A binder at this site on a universal stress protein from an Actinomycetes bacterium faces a mixed surface, where aromatic and aliphatic side chains lie among acids and small polar residues. The chemical problem is to cover the oily patches without burying polar groups that have no partner.

Target sequence: MTTTLETGKRGTVSEIIVGIDGSKSSIEAASWAYAEAALRGSDLRLLCVFQSPAVWLGMGEALGSVSSATVSGEELTNYATETIESVLATITQKLNVNVIKDAQQGHPGDVLVNRSRDADLLVLGSKGHSDVGSILVGSVVMHCVHHASCPVVVIPHHKK

Starting nanobody: QVQLVESGGGLVQAGGSLRLSCAASGLILPPLLMGWFRQAPGKEREFVAAIPKSGRTFYADSVKGRFTISRDNSKNTQYLQMNSLKPEDTAVYYCAASLSVFGLRAEDFHYWGQGTQVTVSS

Computed backbone of the complex, before any changes:
């Protein structure tokens, strides 16, 4: 093909976004995305989306009580940032990649779809913390595949 | 190879106390979240307590006020102080560790110990 087509970028810095929740699946996705960013010469955004305190309260009560009445938005942001750092520490490759650590509050699918408008690629693990273990593809992935504004790469969980 | 090793289990009379310990090895960074689950015969494994690296604690309702979780990040070790023990606390207690604080279900934890038996007699 002699014609170069725009990939849907709107003039922003080339960027790959990987969704991070610290699940085993997201760790594998982050490793893949890091190598891909190096190959493309793109920035890599490690984006951890955390639910509001009210949503976390409901999950804690269902699991036998977590006192989320004492968990502030600042505390959740700190936990999200620590999760990003923990995931990044698992990546053993030493490549020249500009990494952006990004913690956002909101519904993971909605935030990821919104950010995909300014990304070249959205990378996700096949399922996250909230997904039932028997499901091969999680609810956030399904939402992003249907609604994202850039290509979506789904990294399957390690198969035995 | 990451390993979690529990200690401190045993037999105790109702109203008594035990202190469980769990040391983690083989990790480059301290686990972001450490915790305890328990499983009684014929029951599903249930959450007991968790403590992130930051030190804020989470407890199941059934143990609040009686159990205290703590951790020593320099030793990658967590502790569960169990006071006012009841026969209902009889179970195998499992140490667990995670690279995330956003999941408290058993399937959200990355690493597990082999378990230590706690038996509370009346």
């Amino acid at each position: 093909m002699t014609t170069t087509l725009e990939t849907g970028k709107r003039g922003t810095v080339s960027e790959i976004i990987v969704g991070i929740d610290g699940s085993k699946s997201s760790i594998e996705a982050a490793s893949w995305a890091y190598a891909e960013a190096a190959l493309r010469g793109s920035d890599l955004r490690l984006l951890c989306v955390f639910q509001s305190p009210a949503v976390w309260l409901g999950m804690g009560e269902a699991l036998g009580s977590v006192s989320s009445a004492t968990v502030s938005g600042e505390e959740l942001t700190n936990y999200a940032t620590e999760t990003i750092e923990s995931v990044l520490a698992t990546i053993t490759q030493k490549l020249n990649v500009n990494v952006i650590k990004d913690a956002q509050q909101g519904h993971p699918g909605d935030v990821l779809v919104n950010r995909s408008r300014d990304a070249d690629l959205l990378v996700l693990g096949s399922k996250g913390h909230s997904d039932v273990g028997s499901i091969l593809v999680g609810s956030v992935v399904m939402h992003c595949v249907h609604h994202a504004s850039c290509p979506v790469v789904v990294i399957p969980h390690h198969k035995k | 190879q990451v390993q979690l090793v529990e200690s401190g289990g045993g037999l105790v009379q109702a109203g008594g106390s035990l202190r469980l310990s769990c040391a983690a090895s083989g990790l480059i960074l301290p686990p972001l979240l450490m915790g305890w689950f328990r499983q009684a015969p014929g029951k599903e494994r249930e959450f007991v307590a968790a403590i992130p690296k930051s030190g804020r604690t989470f407890y199941a309702d059934s143990v609040k006020g009686r159990f205290t979780i703590s951790r020593d990040n320099s030793k990658n070790t967590q502790y569960l102080q169990m006071n006012s023990l009841k026969p209902e606390d009889t179970a195998v207690y499992y140490c667990a560790a995670s690279l995330s604080v956003f999941g408290l279900r058993a399937e959200d934890f990355h690493y597990w110990g082999q378990g230590t038996q706690v038996t509370v007699s009346s």

All structures and binding effects here are computed, and none has been measured. Residues are numbered sequentially along each chain, without an antibody scheme, and belong to the nanobody unless marked as the target's. Each design alters the working design, the best one so far.

## Design 1

The starting nanobody has no reliable pose, so its contacts are unknown. What follows from Ile28Pro + Phe58Leu, in the binding loops CDR1 and CDR2?

Prediction: Binding is improved, and both changes are kept. Pro28 grazes target Ala89, and Leu58 grazes target Trp56 and Ser67. Such light contacts hardly explain the gain, though proline may stiffen its loop.

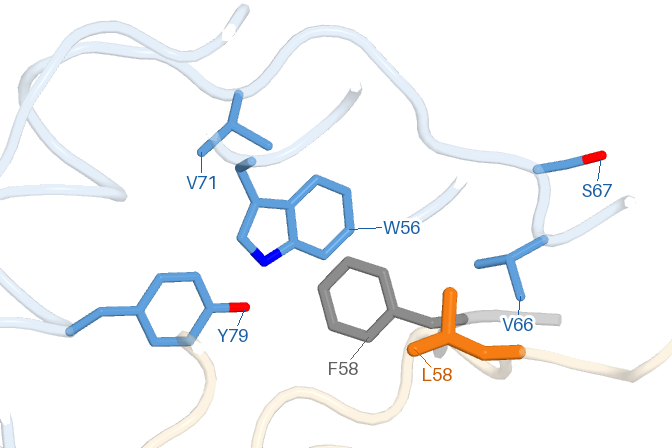
Phe58Leu near target Trp56 and Ser67, with the old side chain gray, the new one orange and target residues blue. Dashes in these pictures mark polar contacts in a single prediction; the text goes by what most predictions agree on, which may be fewer bonds.

## Design 2

In CDR3, Leu99 brushes target Ile27, Thr83, Ser86 and Thr90. Ser100 rests on target Gly22 and hydrogen-bonds to target His129 and the Asp21 backbone. How does Leu99Arg + Ser100Asp fare?

Prediction: Affinity decreases sharply, and no reliable pose remains. Asp100 may be repelled by target Asp21, or Arg99 may lack a partner for its charge.

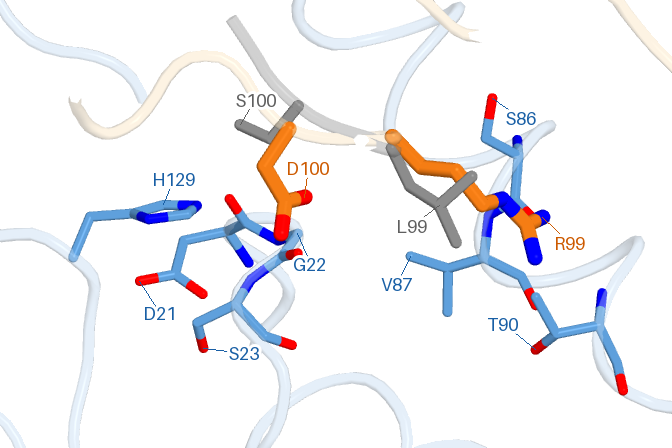
Leu99Arg + Ser100Asp overlaid on the earlier pose, near target Asp21, Gly22 and His129.

## Design 3

Leu99 keeps its light contacts, and Gly103 in CDR3 skims target Met59 and His129. What does Leu99Lys + Gly103Asn do?

Prediction: Binding is greatly reduced, with no dependable pose. Position 99 may disfavor positive charge, or the loop may need glycine's flexibility.

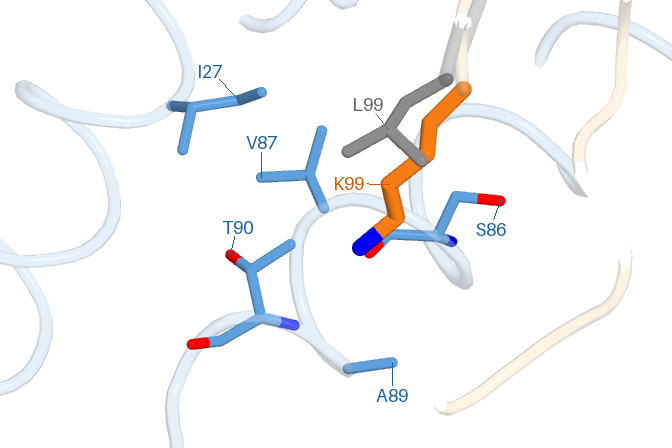
Leu99Lys overlaid on the earlier pose, near target Ile27, Ser86 and Thr90.

## Design 4

Tyr59 in CDR2 makes no lasting contact, while Val101 in CDR3 lies against target Tyr79. What comes of Tyr59Met + Val101Leu?

Prediction: Affinity decreases steeply, and the pose becomes uncertain. Leucine may fit poorly beside the target's ring, although Tyr59 could matter to the nanobody's own structure.

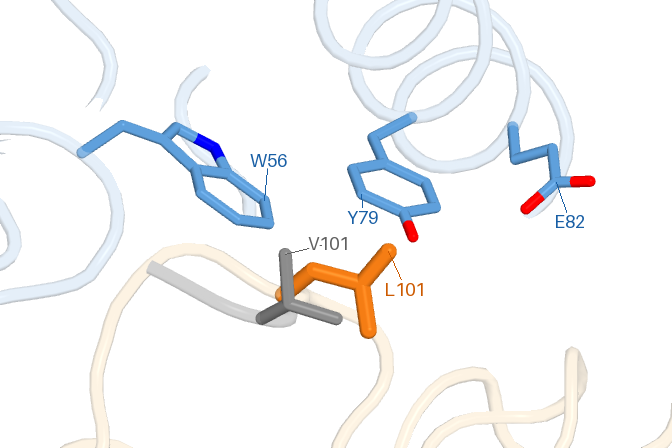
Val101Leu near target Trp56, Tyr79 and Glu82.

## Design 5

Ser100 bonds to target Asp21 and His129, and its neighbor Phe102 contacts target Tyr79 and His129. What is the effect of Ser100Tyr + Phe102Tyr?

Prediction: Binding is much reduced, and no pose is convincing. A ring may be too large at 100, or the added hydroxyl at 102 may go unpaired.

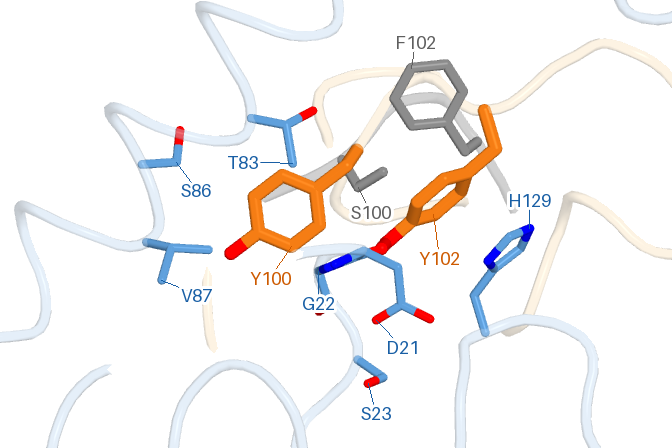
Ser100Tyr + Phe102Tyr near target Asp21, Gly22 and His129.

## Design 6

Starting from those same Ser100 and Phe102 contacts, what does Ser100Asn + Phe102Met do?

Prediction: Affinity increases, and this becomes the working design. The pose shifts. Asn100 retains the bond to the target's Asp21 backbone and meets target Thr83, while Met102 reaches target Cys48 on a strand. Pro52 gains target Tyr79. A small neutral residue beside a flexible hydrophobic one may let CDR3 settle more snugly.

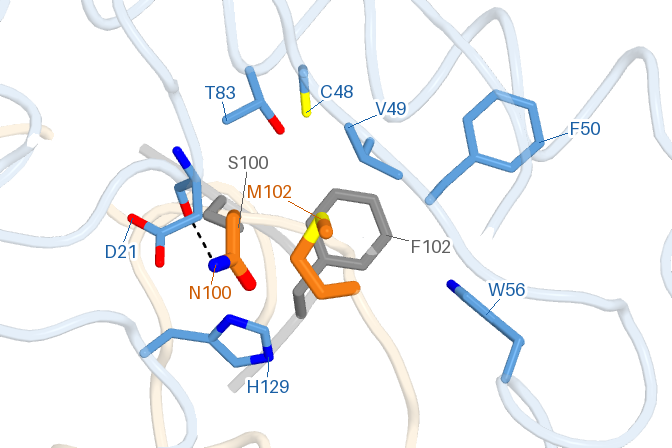
Ser100Asn + Phe102Met near target Asp21, Cys48 and Thr83.

## Design 7

In CDR3, Leu104 lies against target Trp56, and their backbones share a hydrogen bond. Glu107 only grazes target His129. How does Leu104Ile + Glu107Ser compare?

Prediction: Binding is improved, so both changes stay. Ile104 preserves the Trp56 contacts and adds target Leu57, while Ser107 has no steady partner. Wider hydrophobic contact may help, as may removing an acid near target Asp131.

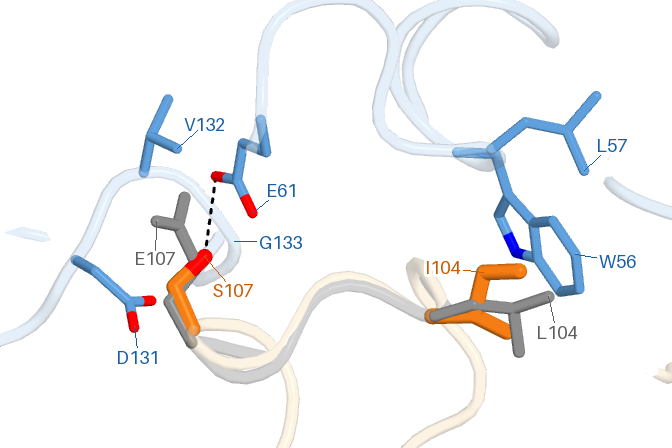
Leu104Ile + Glu107Ser near target Trp56, Leu57 and Asp131.

## Design 8

Leu99 now rests on target Gly22, and Gly103 brushes target Trp56. What happens with Leu99Arg + Gly103Arg?

Prediction: Affinity decreases greatly, leaving no trustworthy pose. Two long, charged side chains may crowd the interface, and target Lys24 could repel Arg99.

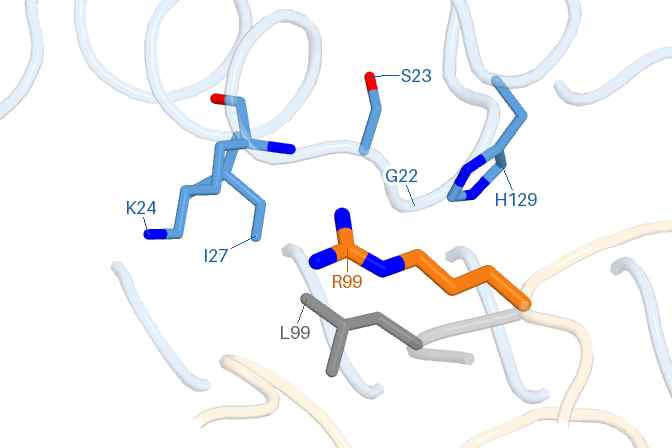
Leu99Arg near target Gly22, Lys24 and Ile27.

## Design 9

Pro52 in CDR2 contacts target Tyr79, and Leu99 contacts target Gly22. Where does Pro52Met + Leu99Ile lead?

Prediction: Binding is strongly reduced, and the pose is unresolved. Both replacements are nonpolar, so shape is the likelier cause, whether through the loss of proline's ring or isoleucine's branching near the backbone.

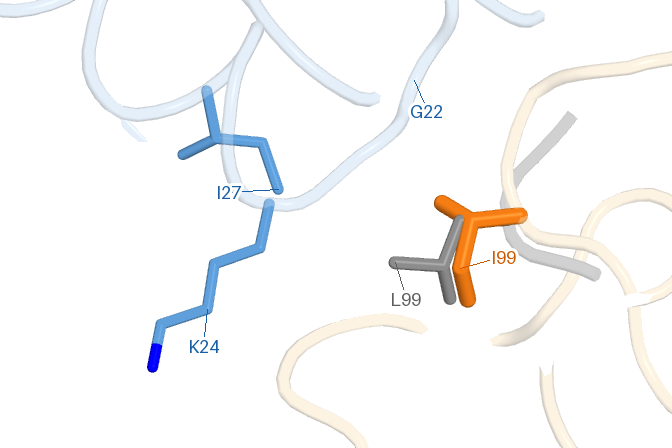
Leu99Ile overlaid on the earlier pose, near target Gly22 and Ile27.

## Design 10

Leu99 still sits on target Gly22, while Asp108 in CDR3 has no steady contact. What results from Leu99Pro + Asp108Asn?

Prediction: Affinity increases, and the pair is carried forward. Pro99 stays on target Gly22, and Asn108 brushes target His129. Arg105 gains a salt bridge to target Glu61, and His110 reaches target Ser23. Proline may preshape CDR3, and removing the acid may free Arg105 for pairing.

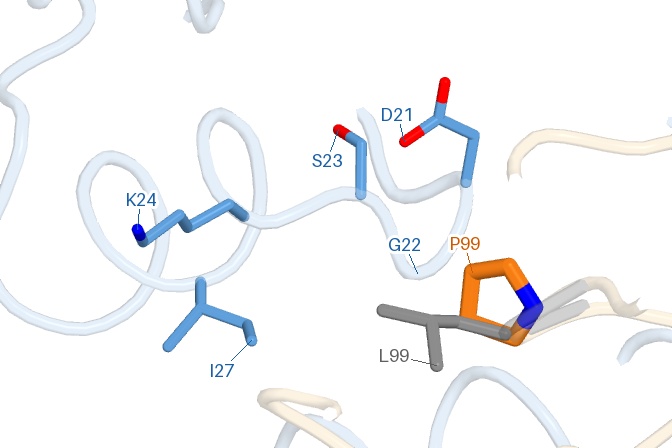
Leu99Pro near target Gly22, Ser23 and Ile27.

## Design 11

Leu32 in CDR1 contacts target Glu82 and Thr83. Ile104 bonds to the target's Trp56 backbone and nestles among its Trp56, Leu57 and Val66. How does Leu32Ile + Ile104Lys fare?

Prediction: Binding is severely reduced, without a reliable pose. Placing lysine's charge in an oily cluster is a plausible cause, though Ile32 may contribute.

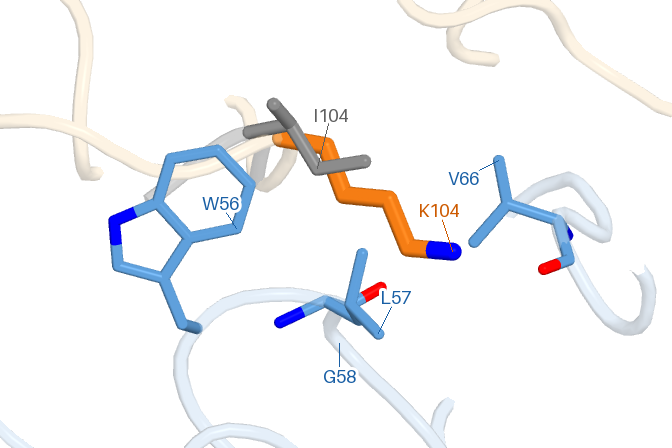
Ile104Lys overlaid on the earlier pose, near target Trp56, Leu57 and Val66.

## Design 12

Pro52 touches target Tyr79. Val101 contacts target Trp56 and Tyr79, and its backbone hydrogen-bonds to that tryptophan. What does Pro52Phe + Val101Pro do?

Prediction: Affinity decreases. Phe52 reaches both target rings, and Pro101 keeps the hydrogen bond but loses Tyr79. Ser54 also loses its bond to target Glu82, and Met102 leaves target Cys48, suggesting that the new shapes disturb their neighbors.

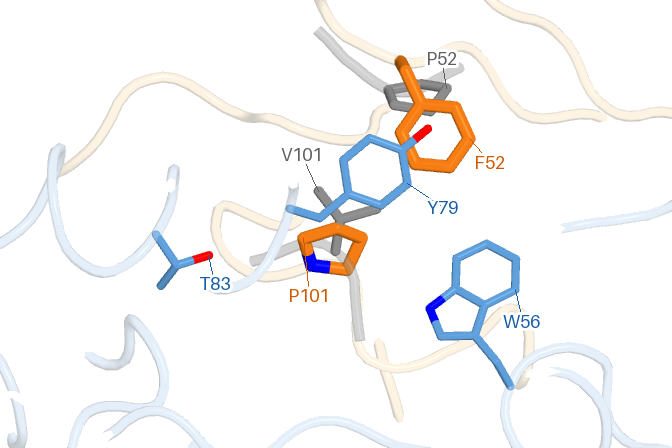
Pro52Phe + Val101Pro near target Trp56 and Tyr79.

## Design 13

Val101 touches both of those rings, and Asn108 skims target His129. What follows from Val101Pro + Asn108Asp?

Prediction: Binding is greatly reduced, even though Asp108 forms hydrogen bonds with target His129. Pro101 still bonds to target Trp56 but packs only against Tyr79, and Met102 loses target Phe50. Proline covers just one ring in both designs containing it, so valine probably fits better, though the restored acid may also hurt.

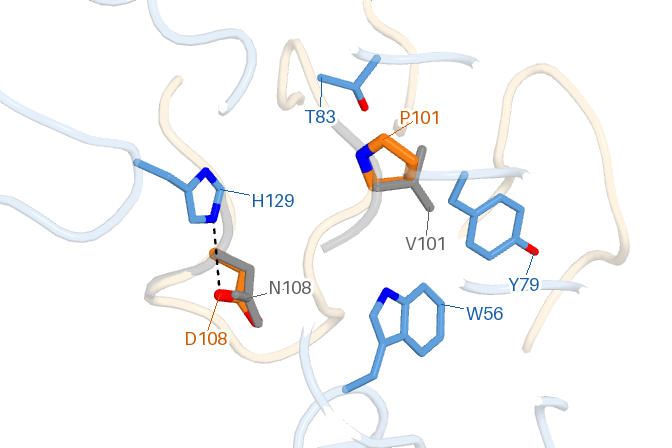
Val101Pro + Asn108Asp near target Trp56, Tyr79 and His129.

## Design 14

Leu29 in CDR1 contacts target Gly22 and Ile27, and Ser54 in CDR2 hydrogen-bonds to target Glu82. What comes of Leu29Phe + Ser54Tyr?

Prediction: Affinity decreases sharply. The pose shifts, and Phe29 moves to target Ser86. Tyr54 keeps the Glu82 bond and adds target Asn78 and Tyr79, but His110 loses target Ser23 and His129. The extra bulk may pull CDR3 out of position.

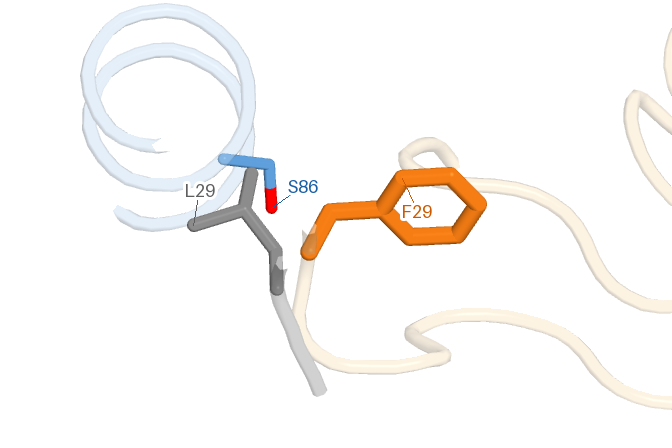
Leu29Phe near target Ser86, with the earlier binder overlaid on the new pose.

## Design 15

Leu29 rests on target Gly22 and Ile27, while Ala106 in CDR3 has no lasting contact. What is the effect of Leu29Gln + Ala106Tyr?

Prediction: Binding is essentially unchanged, and the working design stands. Gln29 moves to target Thr90, and Tyr106 finds no steady partner. Both positions appear to allow some variation.

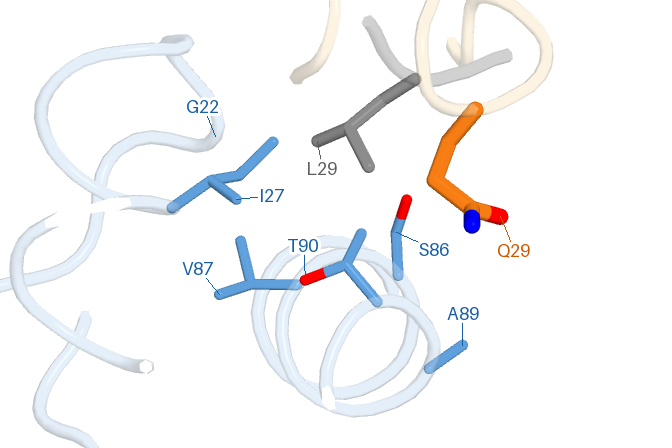
Leu29Gln near target Gly22, Ile27 and Thr90.

## What the target wants

Design 10 is the best overall, with a confident modelled interface and far better predicted binding than the start. It carries Ile28Pro + Phe58Leu + Leu99Pro + Ser100Asn + Phe102Met + Leu104Ile + Glu107Ser + Asp108Asn.

Final nanobody: QVQLVESGGGLVQAGGSLRLSCAASGLPLPPLLMGWFRQAPGKEREFVAAIPKSGRTLYADSVKGRFTISRDNSKNTQYLQMNSLKPEDTAVYYCAASPNVMGIRASNFHYWGQGTQVTVSS

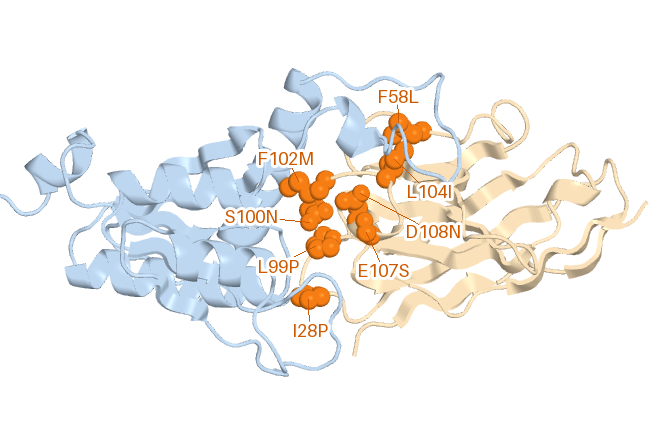
The whole final complex, with the target pale blue, the nanobody pale orange and the changed side chains as orange spheres.

Because changes came in pairs, individual preferences are inferred. The predictions favor a nonpolar core built mainly on CDR3: Val101 against target Trp56 and Tyr79, flexible Met102 against target Cys48, Phe50 and Ala80, and branched Ile104 against target Trp56, Leu57 and Val66. Pro52 and Leu58 add contacts to target Tyr79 and Trp56, respectively. Beside target Asp21 and Gly22, compact Pro99 and neutral Asn100 are favored.

Polar partners complete the modelled interface. Arg105 pairs with target Glu61, Arg56 with target Glu75, and Ser54 with target Glu82, while framework Asp61 hydrogen-bonds to the target's Ser65, Ser67 and Ser68.

The predictions argue against positive charge at 99 or 104, acids at 100, 107 or 108, replacing Pro52, Val101 or Gly103, and aromatic bulk at 100 or at 29 and 54 together. A new contact appears to help only when the surrounding fit survives.